A single cysteine, the only one in its chain, sits on a helix of the phage head-tail connector protein from Methanobrevibacter sp. The surface around it is the site for a 92-residue minibinder.

Target sequence: MSYENIYPVESDIKAMVKLTDDSLTDDLIEVSMKNADNTINNALDEYDLPTYKHGDENIPNVLVTVGNYLAVSDIHQALDGTDDRSTNELGYNEKAMDMLERYIRGQCEQLATTSLKQKSPYAYSKSPSARQLHLR

Starting binder: HSSSSKIYVAIYVHTPKSGKKAILIIIILRDDGTEEKISLDFDKDKNLSYSSEDNDVTIEPDGDDYKMTIKVDDVEYSVTFSFDESIIVEFN

Structure prediction before any mutation:
Amino acid sequence: MSYENIYPVESDIKAMVKLTDDSLTDDLIEVSMKNADNTINNALDEYDLPTYKHGDENIPNVLVTVGNYLAVSDIHQALDGTDDRSTNELGYNEKAMDMLERYIRGQCEQLATTSLKQKSPYAYSKSPSARQLHLR
Amino acid sequence: HSSSSKIYVAIYVHTPKSGKKAILIIIILRDDGTEEKISLDFDKDKNLSYSSEDNDVTIEPDGDDYKMTIKVDDVEYSVTFSFDESIIVEFN
Repeated sequence: MSYENIYPVESDIKAMVKLTDDSLTDDLIEVSMKNADNTINNALDEYDLPTYKHGDENIPNVLVTVGNYLAVSDIHQALDGTDDRSTNELGYNEKAMDMLERYIRGQCEQLATTSLKQKSPYAYSKSPSARQLHLR
Repeated sequence: HSSSSKIYVAIYVHTPKSGKKAILIIIILRDDGTEEKISLDFDKDKNLSYSSEDNDVTIEPDGDDYKMTIKVDDVEYSVTFSFDESIIVEFN
């Protein structure tokens, strides 16, 4: 029952969360990876940015790192209340969301730059009758 | 009024579907190939005000819209924009 994860790397997650091997089940890892993938793709889709699928080439390394941090955060939160929770929650969610925000902003800047270089035939116009370029 | 030099100002608005916080990307391209990019967060529930370090670029609320003022070689240009659509403006 393996989920075909997109961004997080299972071996990385195991290395980052290996606080109690008995508590870290395959089902918990799978759910955490699925949640991370959905979080990333939903955030990208909210800005009409390209999303990725399992096995895609050239998945940005930053999104892999975001996926790992999100999955680790979910696992720590799920294990909260166990005897091993004293080492949980290292701000991984905040780090991941900060990295994701910076990635999204950079992609939006790149799209804006590319669209500008295609040149607009428009002269300045502000009125409701104005023609504006839709640069998406 | 413009000089003989052209500048292009592109204002891109990237609003998430949730509507919480938009990303505003402003690109100023001059005839000499100089390019300036300004990236701002915009909360629709608050007015946006911005001023560059030299006050060469300012953004202030203007009714339901926003007014951007750009100073190039002592010539002041302005454009009014909304956060509903991205625009490109050429100043001469």

Every structure and every effect on binding described here is a computed prediction, and none is measured. Each design mutates the parent sequence, meaning the best one so far. The starting binder has no reliably predicted position on the target, so its residues have no known partners.

## Design 1: H14L, P16I, I27D

Problem: H14L on the binder's strand 1 and P16I in a loop add branched hydrocarbon, while I27D puts a charge on strand 2. Does the exchange help?

Solution: The design ranks lower. Its placement remains uncertain, so contacts cannot say which mutation is responsible.

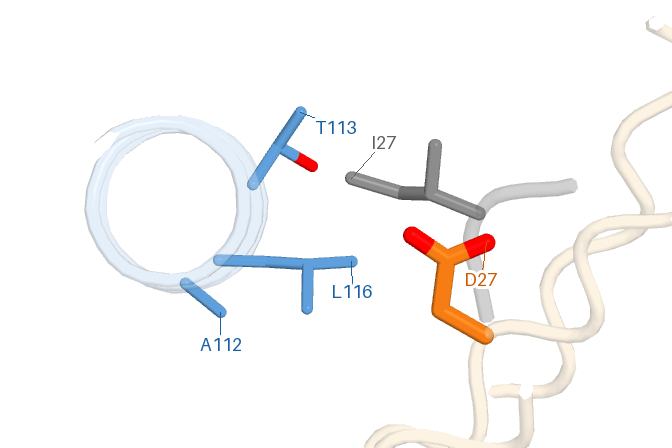
I27D near target A112, T113 and L116, with the old side chain gray, the new one orange and target residues blue. Only one of the repeated predictions is pictured each time, with dashes for its possible hydrogen bonds; only those that persist from model to model count as bonds in the text.

## Design 2: P16E, I25L, F81Y

Problem: P16E makes the loop more acidic, I25L reshapes a strand 2 side chain, and F81Y adds a hydroxyl on strand 6. How do they fare?

Solution: They come out behind in the prediction, again without a dependable binding position.

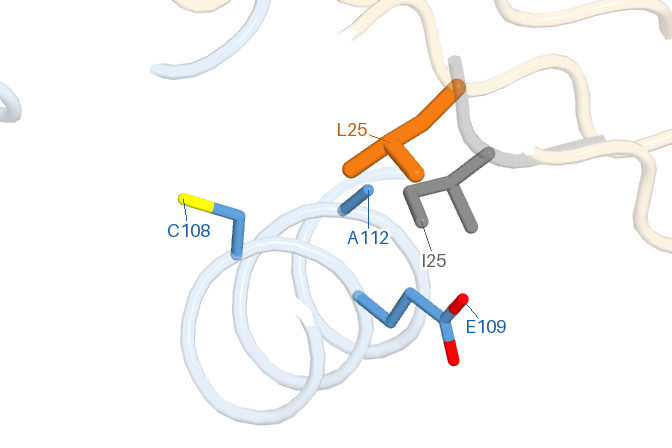
I25L beside target C108, E109 and A112.

## Design 3: I25L

Problem: What does I25L do alone, moving a branch point while keeping size and hydrophobicity?

Solution: It is computed to be unfavorable. Isoleucine generally suits strands better than leucine, which may matter, but there are no trustworthy contacts to consult.

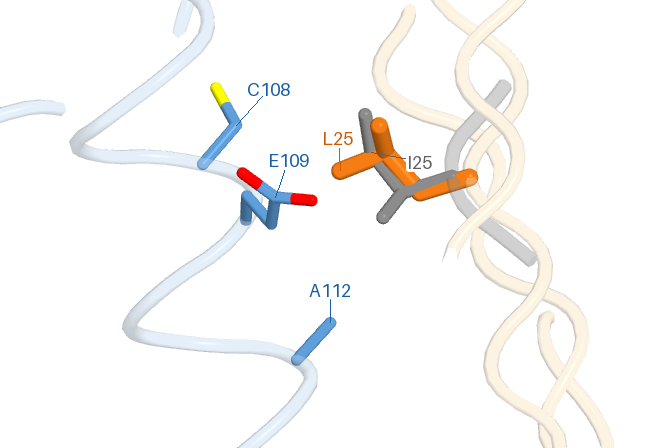
I25L with target C108, E109 and A112, the old binder overlaid on the new pose.

## Design 4: S39A

Problem: S39A removes a hydroxyl from strand 3. Does that matter?

Solution: The ranking is essentially unchanged and the placement unresolved. The starting binder remains the parent sequence.

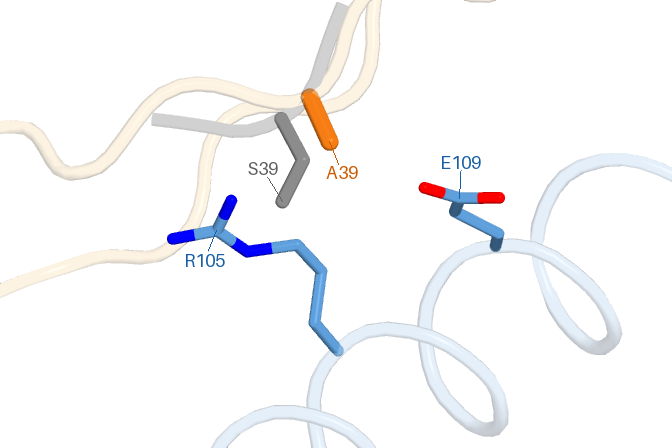
S39A near target R105 and E109, the old binder superimposed on the new pose.

## Design 5: P16Y, S39E, F91Y

Problem: P16Y brings an aromatic ring to the loop, S39E an acid to strand 3, and F91Y a hydroxyl to strand 7. What follows?

Solution: Predicted affinity is lower, with no settled interface to explain why.

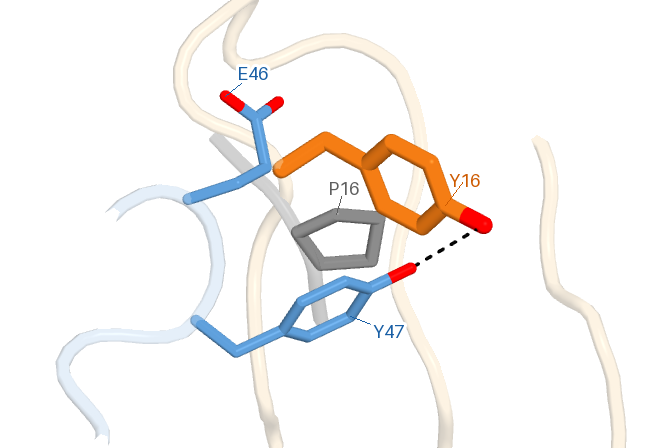
P16Y beside target E46 and Y47.

## Design 6: I23D, F81D, E90I

Problem: I23D and F81D replace hydrophobic residues with acids on strands 2 and 6, and E90I does the reverse on strand 7. Is this a useful trade?

Solution: It ranks lower and finds no reliable position. Aspartate's poor fit to strands could contribute, though no mutation is isolated.

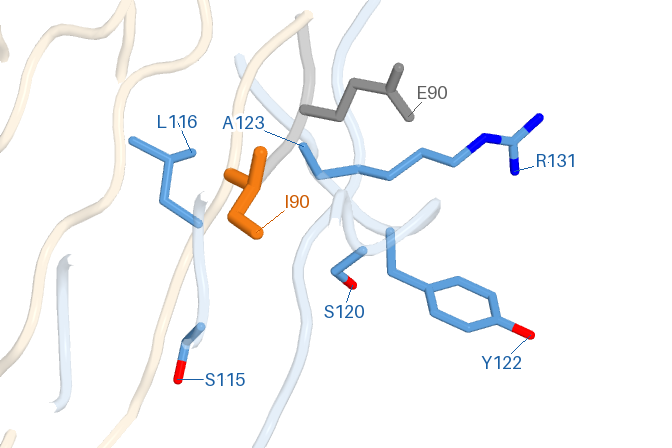
E90I with target S115, L116, S120, Y122, A123 and R131, the old binder overlaid on the new pose.

## Design 7: I27M, S39I, I87Y

Problem: I27M adds flexibility on strand 2, S39I hydrophobic bulk on strand 3, and I87Y a ring on strand 7. Which way does the prediction move?

Solution: The combination comes out behind. How it would sit on the target is still unclear.

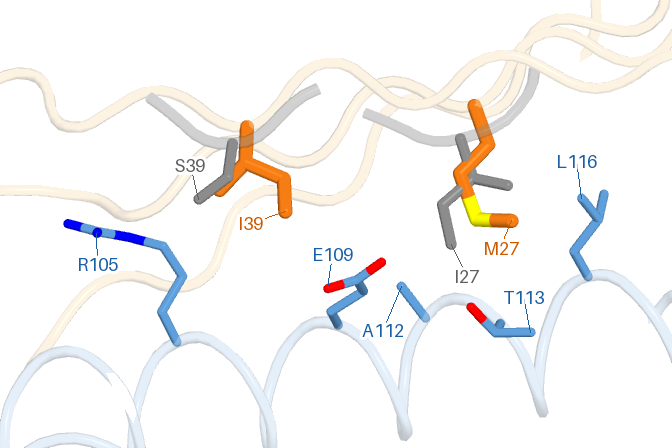
I27M and S39I with target R105, E109, A112, T113 and L116.

## Design 8: P16Q, S18D, L29Y

Problem: P16Q and S18D make the loop more polar, and L29Y places an aromatic on strand 2. What changes?

Solution: The design ranks about level and is not kept, although it has a defined pose. Binder Q16 rests against target E46 and Y47, binder Y29 grazes target L116, and binder D18 finds no lasting partner.

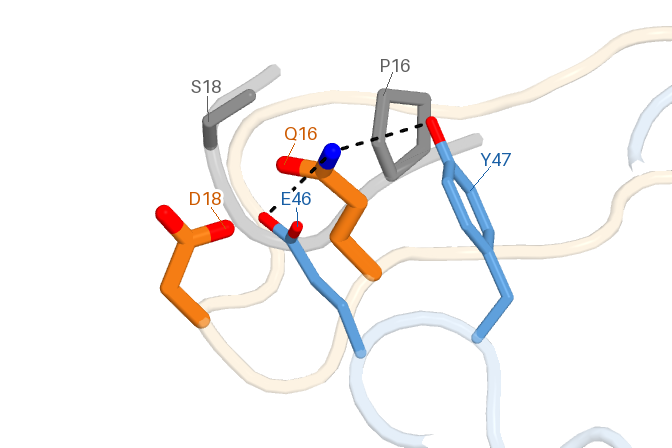
P16Q and S18D near target E46 and Y47.

## Design 9: H1S

Problem: H1S shrinks the binder's first residue, in a terminal loop. Can that make a difference?

Solution: It ranks higher and becomes the parent sequence, now with a defined position on the target. Binder S1 makes no consistent contact, so the interface does not explain the gain.

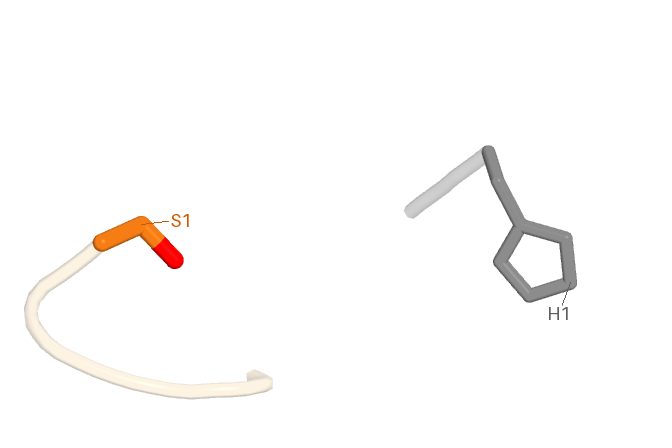
H1S, the old binder overlaid on the new pose, with no target residue near enough to draw.

## Design 10: T15E, K37R, D41M

Problem: Binder T15, in the loop, brushes target E46. On strand 3, binder K37 grazes target T113, while binder D41 forms a salt bridge with target R105 but lies near the like charge of target E101. What do T15E, K37R and D41M do together?

Solution: The modelled interface improves, and all three carry forward. Binder E15 lightly meets target E46 and Y47, binder R37 lies against target E109, and binder M41 contacts target Y47, E101 and R105. As the pose shifts, binder S18 and the G19 backbone gain hydrogen bonds to target E46, and the binder's K21 backbone gains one to target Y47. A backbone bond from binder K17 to target E46 is lost. Relieving repulsion between acids plausibly helps, but the credit belongs to the set.

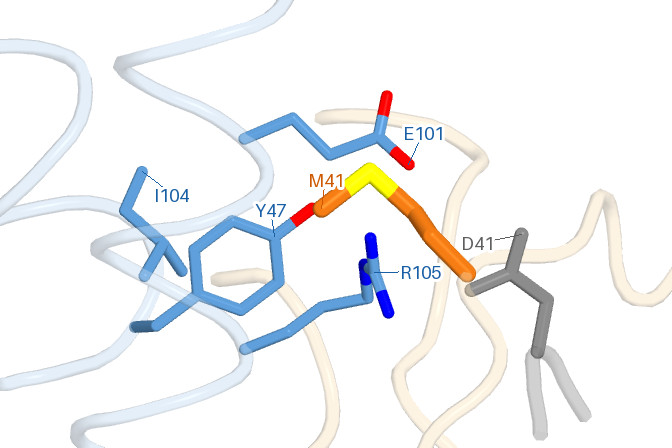
D41M among target Y47, E101, I104 and R105.

## Design 11: S2N

Problem: Binder S2, in the terminal loop, has no regular target partner. How does the larger amide of S2N fare?

Solution: Predicted affinity is lower. The new asparagine also stays unengaged, but the binder moves, and its S39 loses a backbone hydrogen bond to target R105 along with packing and hydrogen bonding to target E109. The cost appears indirect.

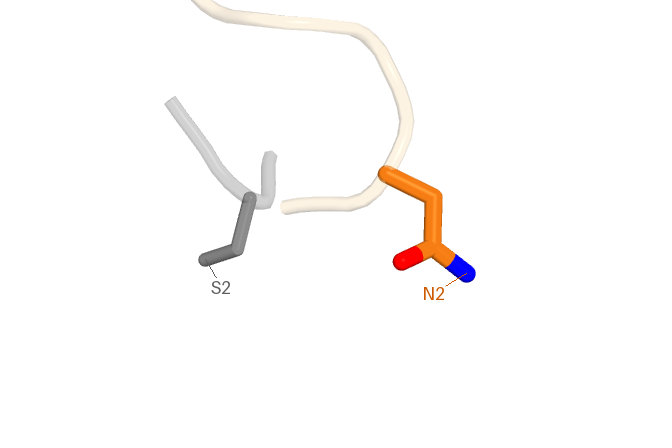
S2N, the old binder superimposed on the new pose, with no target residue within drawing range.

## Design 12: K17R, E35D, I88G

Problem: Binder K17, in the loop, lies against target D45 and E46, forms salt bridges with D45 and D48, and bonds backbone to backbone with E46. Binder E35 on strand 3 pairs with target K117, and binder I88 on strand 7 skims target L116. What comes of K17R, E35D and I88G?

Solution: The trio is computed to be unfavorable. Binder R17 still bonds to target E46 and D48 but loses D45, while binder D35 and G88 have no stable partners. In the shifted pose, binder Y8 gains target Y122, but binder G19 and S39 release target E46 and E109, respectively. The lost salt bridges suggest that keeping a charge may be insufficient when its reach changes.

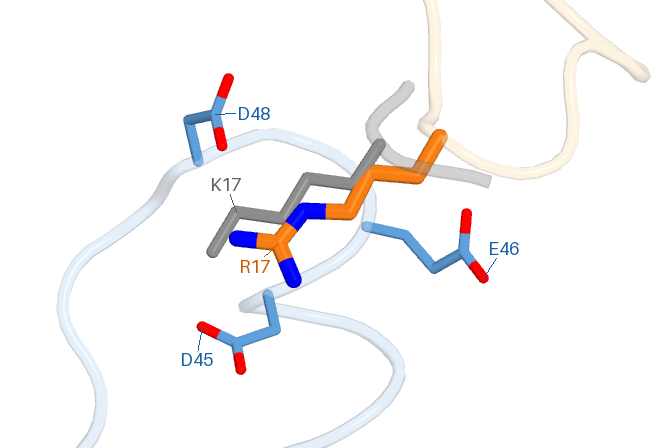
K17R beside target D45, E46 and D48.

## Design 13: P16A

Problem: The ring of binder P16 nestles against target E46 and Y47. What happens when P16A leaves a methyl group at this loop position?

Solution: The modelled interface deteriorates. Alanine touches the same pair, yet the pose moves. The binder's G19 and K21 backbones lose their hydrogen bonds to target E46 and Y47, and binder I27 leaves target T113, although binder R37 gains a salt bridge to target E109. Proline probably helps hold the loop in shape.

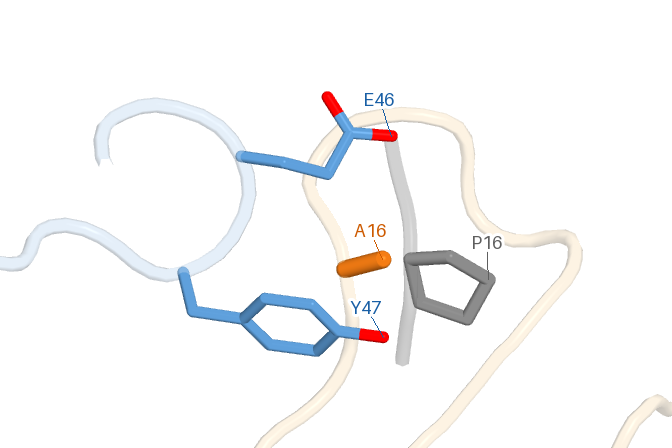
P16A next to target E46 and Y47.

## Design 14: H14F

Problem: Binder H14, on strand 1, leans on target C108. How does the larger, nonpolar ring of H14F compare?

Solution: It comes out ahead in the prediction and joins the parent sequence. Phenylalanine keeps target C108 and extends to L111 and A112, while a shift separates binder M41 from target Y47. This hydrophobic stretch of helix likely suits a phenyl ring better than polar histidine.

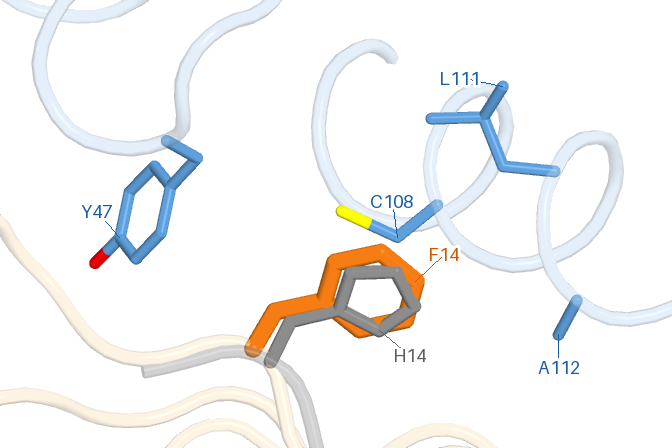
H14F with target Y47, C108, L111 and A112.

## Design 15: K17N

Problem: Binder K17 reaches from the loop to target D45, E46 and D48. What is the effect of K17N, which makes it shorter and neutral?

Solution: Predicted affinity is far lower. Asparagine offers only a backbone hydrogen bond to target E46, and the salt bridges vanish. Binder G19 also loses its bond to target E46, and binder S39 its packing against target R105. This acidic patch seems to favor a long, positive side chain.

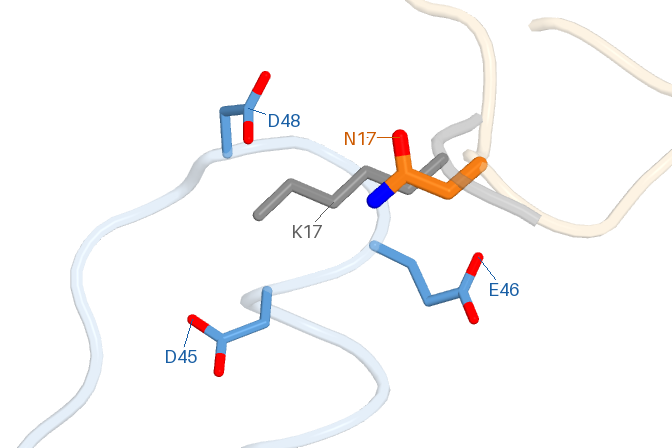
K17N near target D45, E46 and D48.

## Design 16: Y8L

Problem: Binder Y8, on strand 1, rests on target L133. Y8L trades its ring for a smaller aliphatic group. What results?

Solution: The design ranks higher, and Y8L is kept. The pose adjusts, with leucine now against target L116. Its compact shape may let the strand settle more comfortably on the helix.

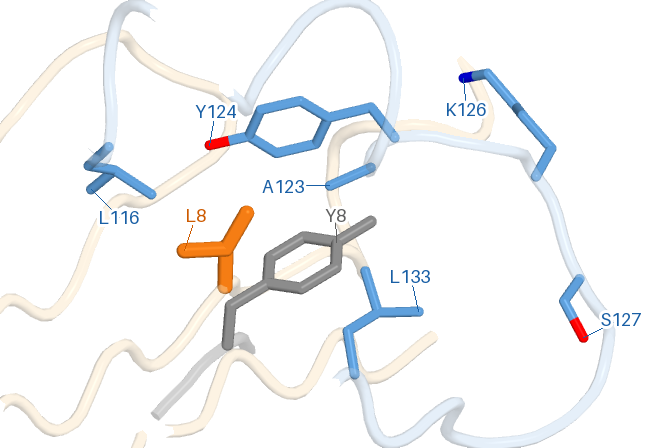
Y8L with target L116, A123, Y124, K126, S127 and L133.

## Design 17: P16G

Problem: Binder P16 still sits against target E46 and Y47. How does the loop respond when P16G removes the side chain?

Solution: The modelled interface deteriorates sharply. Glycine only brushes target D45 and E46, and the binder shifts. Its Y12 loses packing on target S115 and hydrogen bonds to S115 and the L116 backbone. New contacts from binder Y12, F14 and K17 to target L111, Y47 and E46, respectively, do not compensate. As with alanine, a looser loop is a likely cause, here compounded by lost packing.

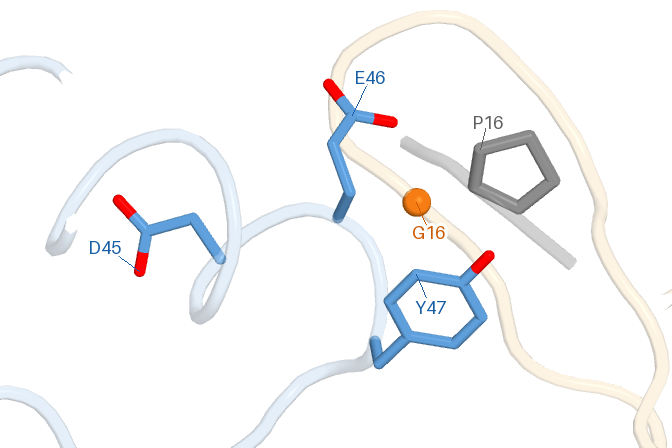
P16G beside target D45, E46 and Y47.

## The final binder

Design 16 is the overall best, carrying H1S, Y8L, H14F, T15E, K37R and D41M. It ranks far higher than the start, and its interface is confidently predicted.

Final sequence: SSSSSKILVAIYVFEPKSGKKAILIIIILRDDGTEERISLMFDKDKNLSYSSEDNDVTIEPDGDDYKMTIKVDDVEYSVTFSFDESIIVEFN

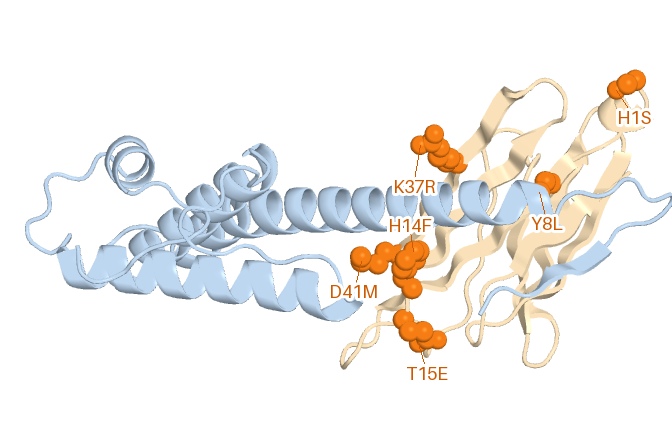
The whole final complex, target pale blue and binder pale orange, with side chains that differ from the start as orange spheres.

## What this target wants

The predictions favor a hydrophobic sheet against the target helix bearing C108, L111, A112 and L116. Binder F14 supplies a nonpolar ring, supported by L8, A10, I23, I25, I27 and I88. Binder Y12 adds both packing and hydrogen bonds at target S115 and L116, while binder L29 and E90 meet target Y124.

At the target's acidic stretch from D45 to D48, they favor a binder loop with rigid P16 and positive K17, backed by hydrogen bonds from S18 and the backbones of G19 and K21. Along strand 3, the favored arrangement pairs binder R37 with target E109, bonds binder S39 to target R105, and places neutral M41 beside target E101, though the arginine and methionine are only tested together with T15E.

The clearest things to avoid, by these predictions, are glycine or alanine at binder position 16 and asparagine in place of K17. Even mild changes such as I25L and S2N are computed to be unfavorable, so both side-chain shape and residues away from the interface deserve attention.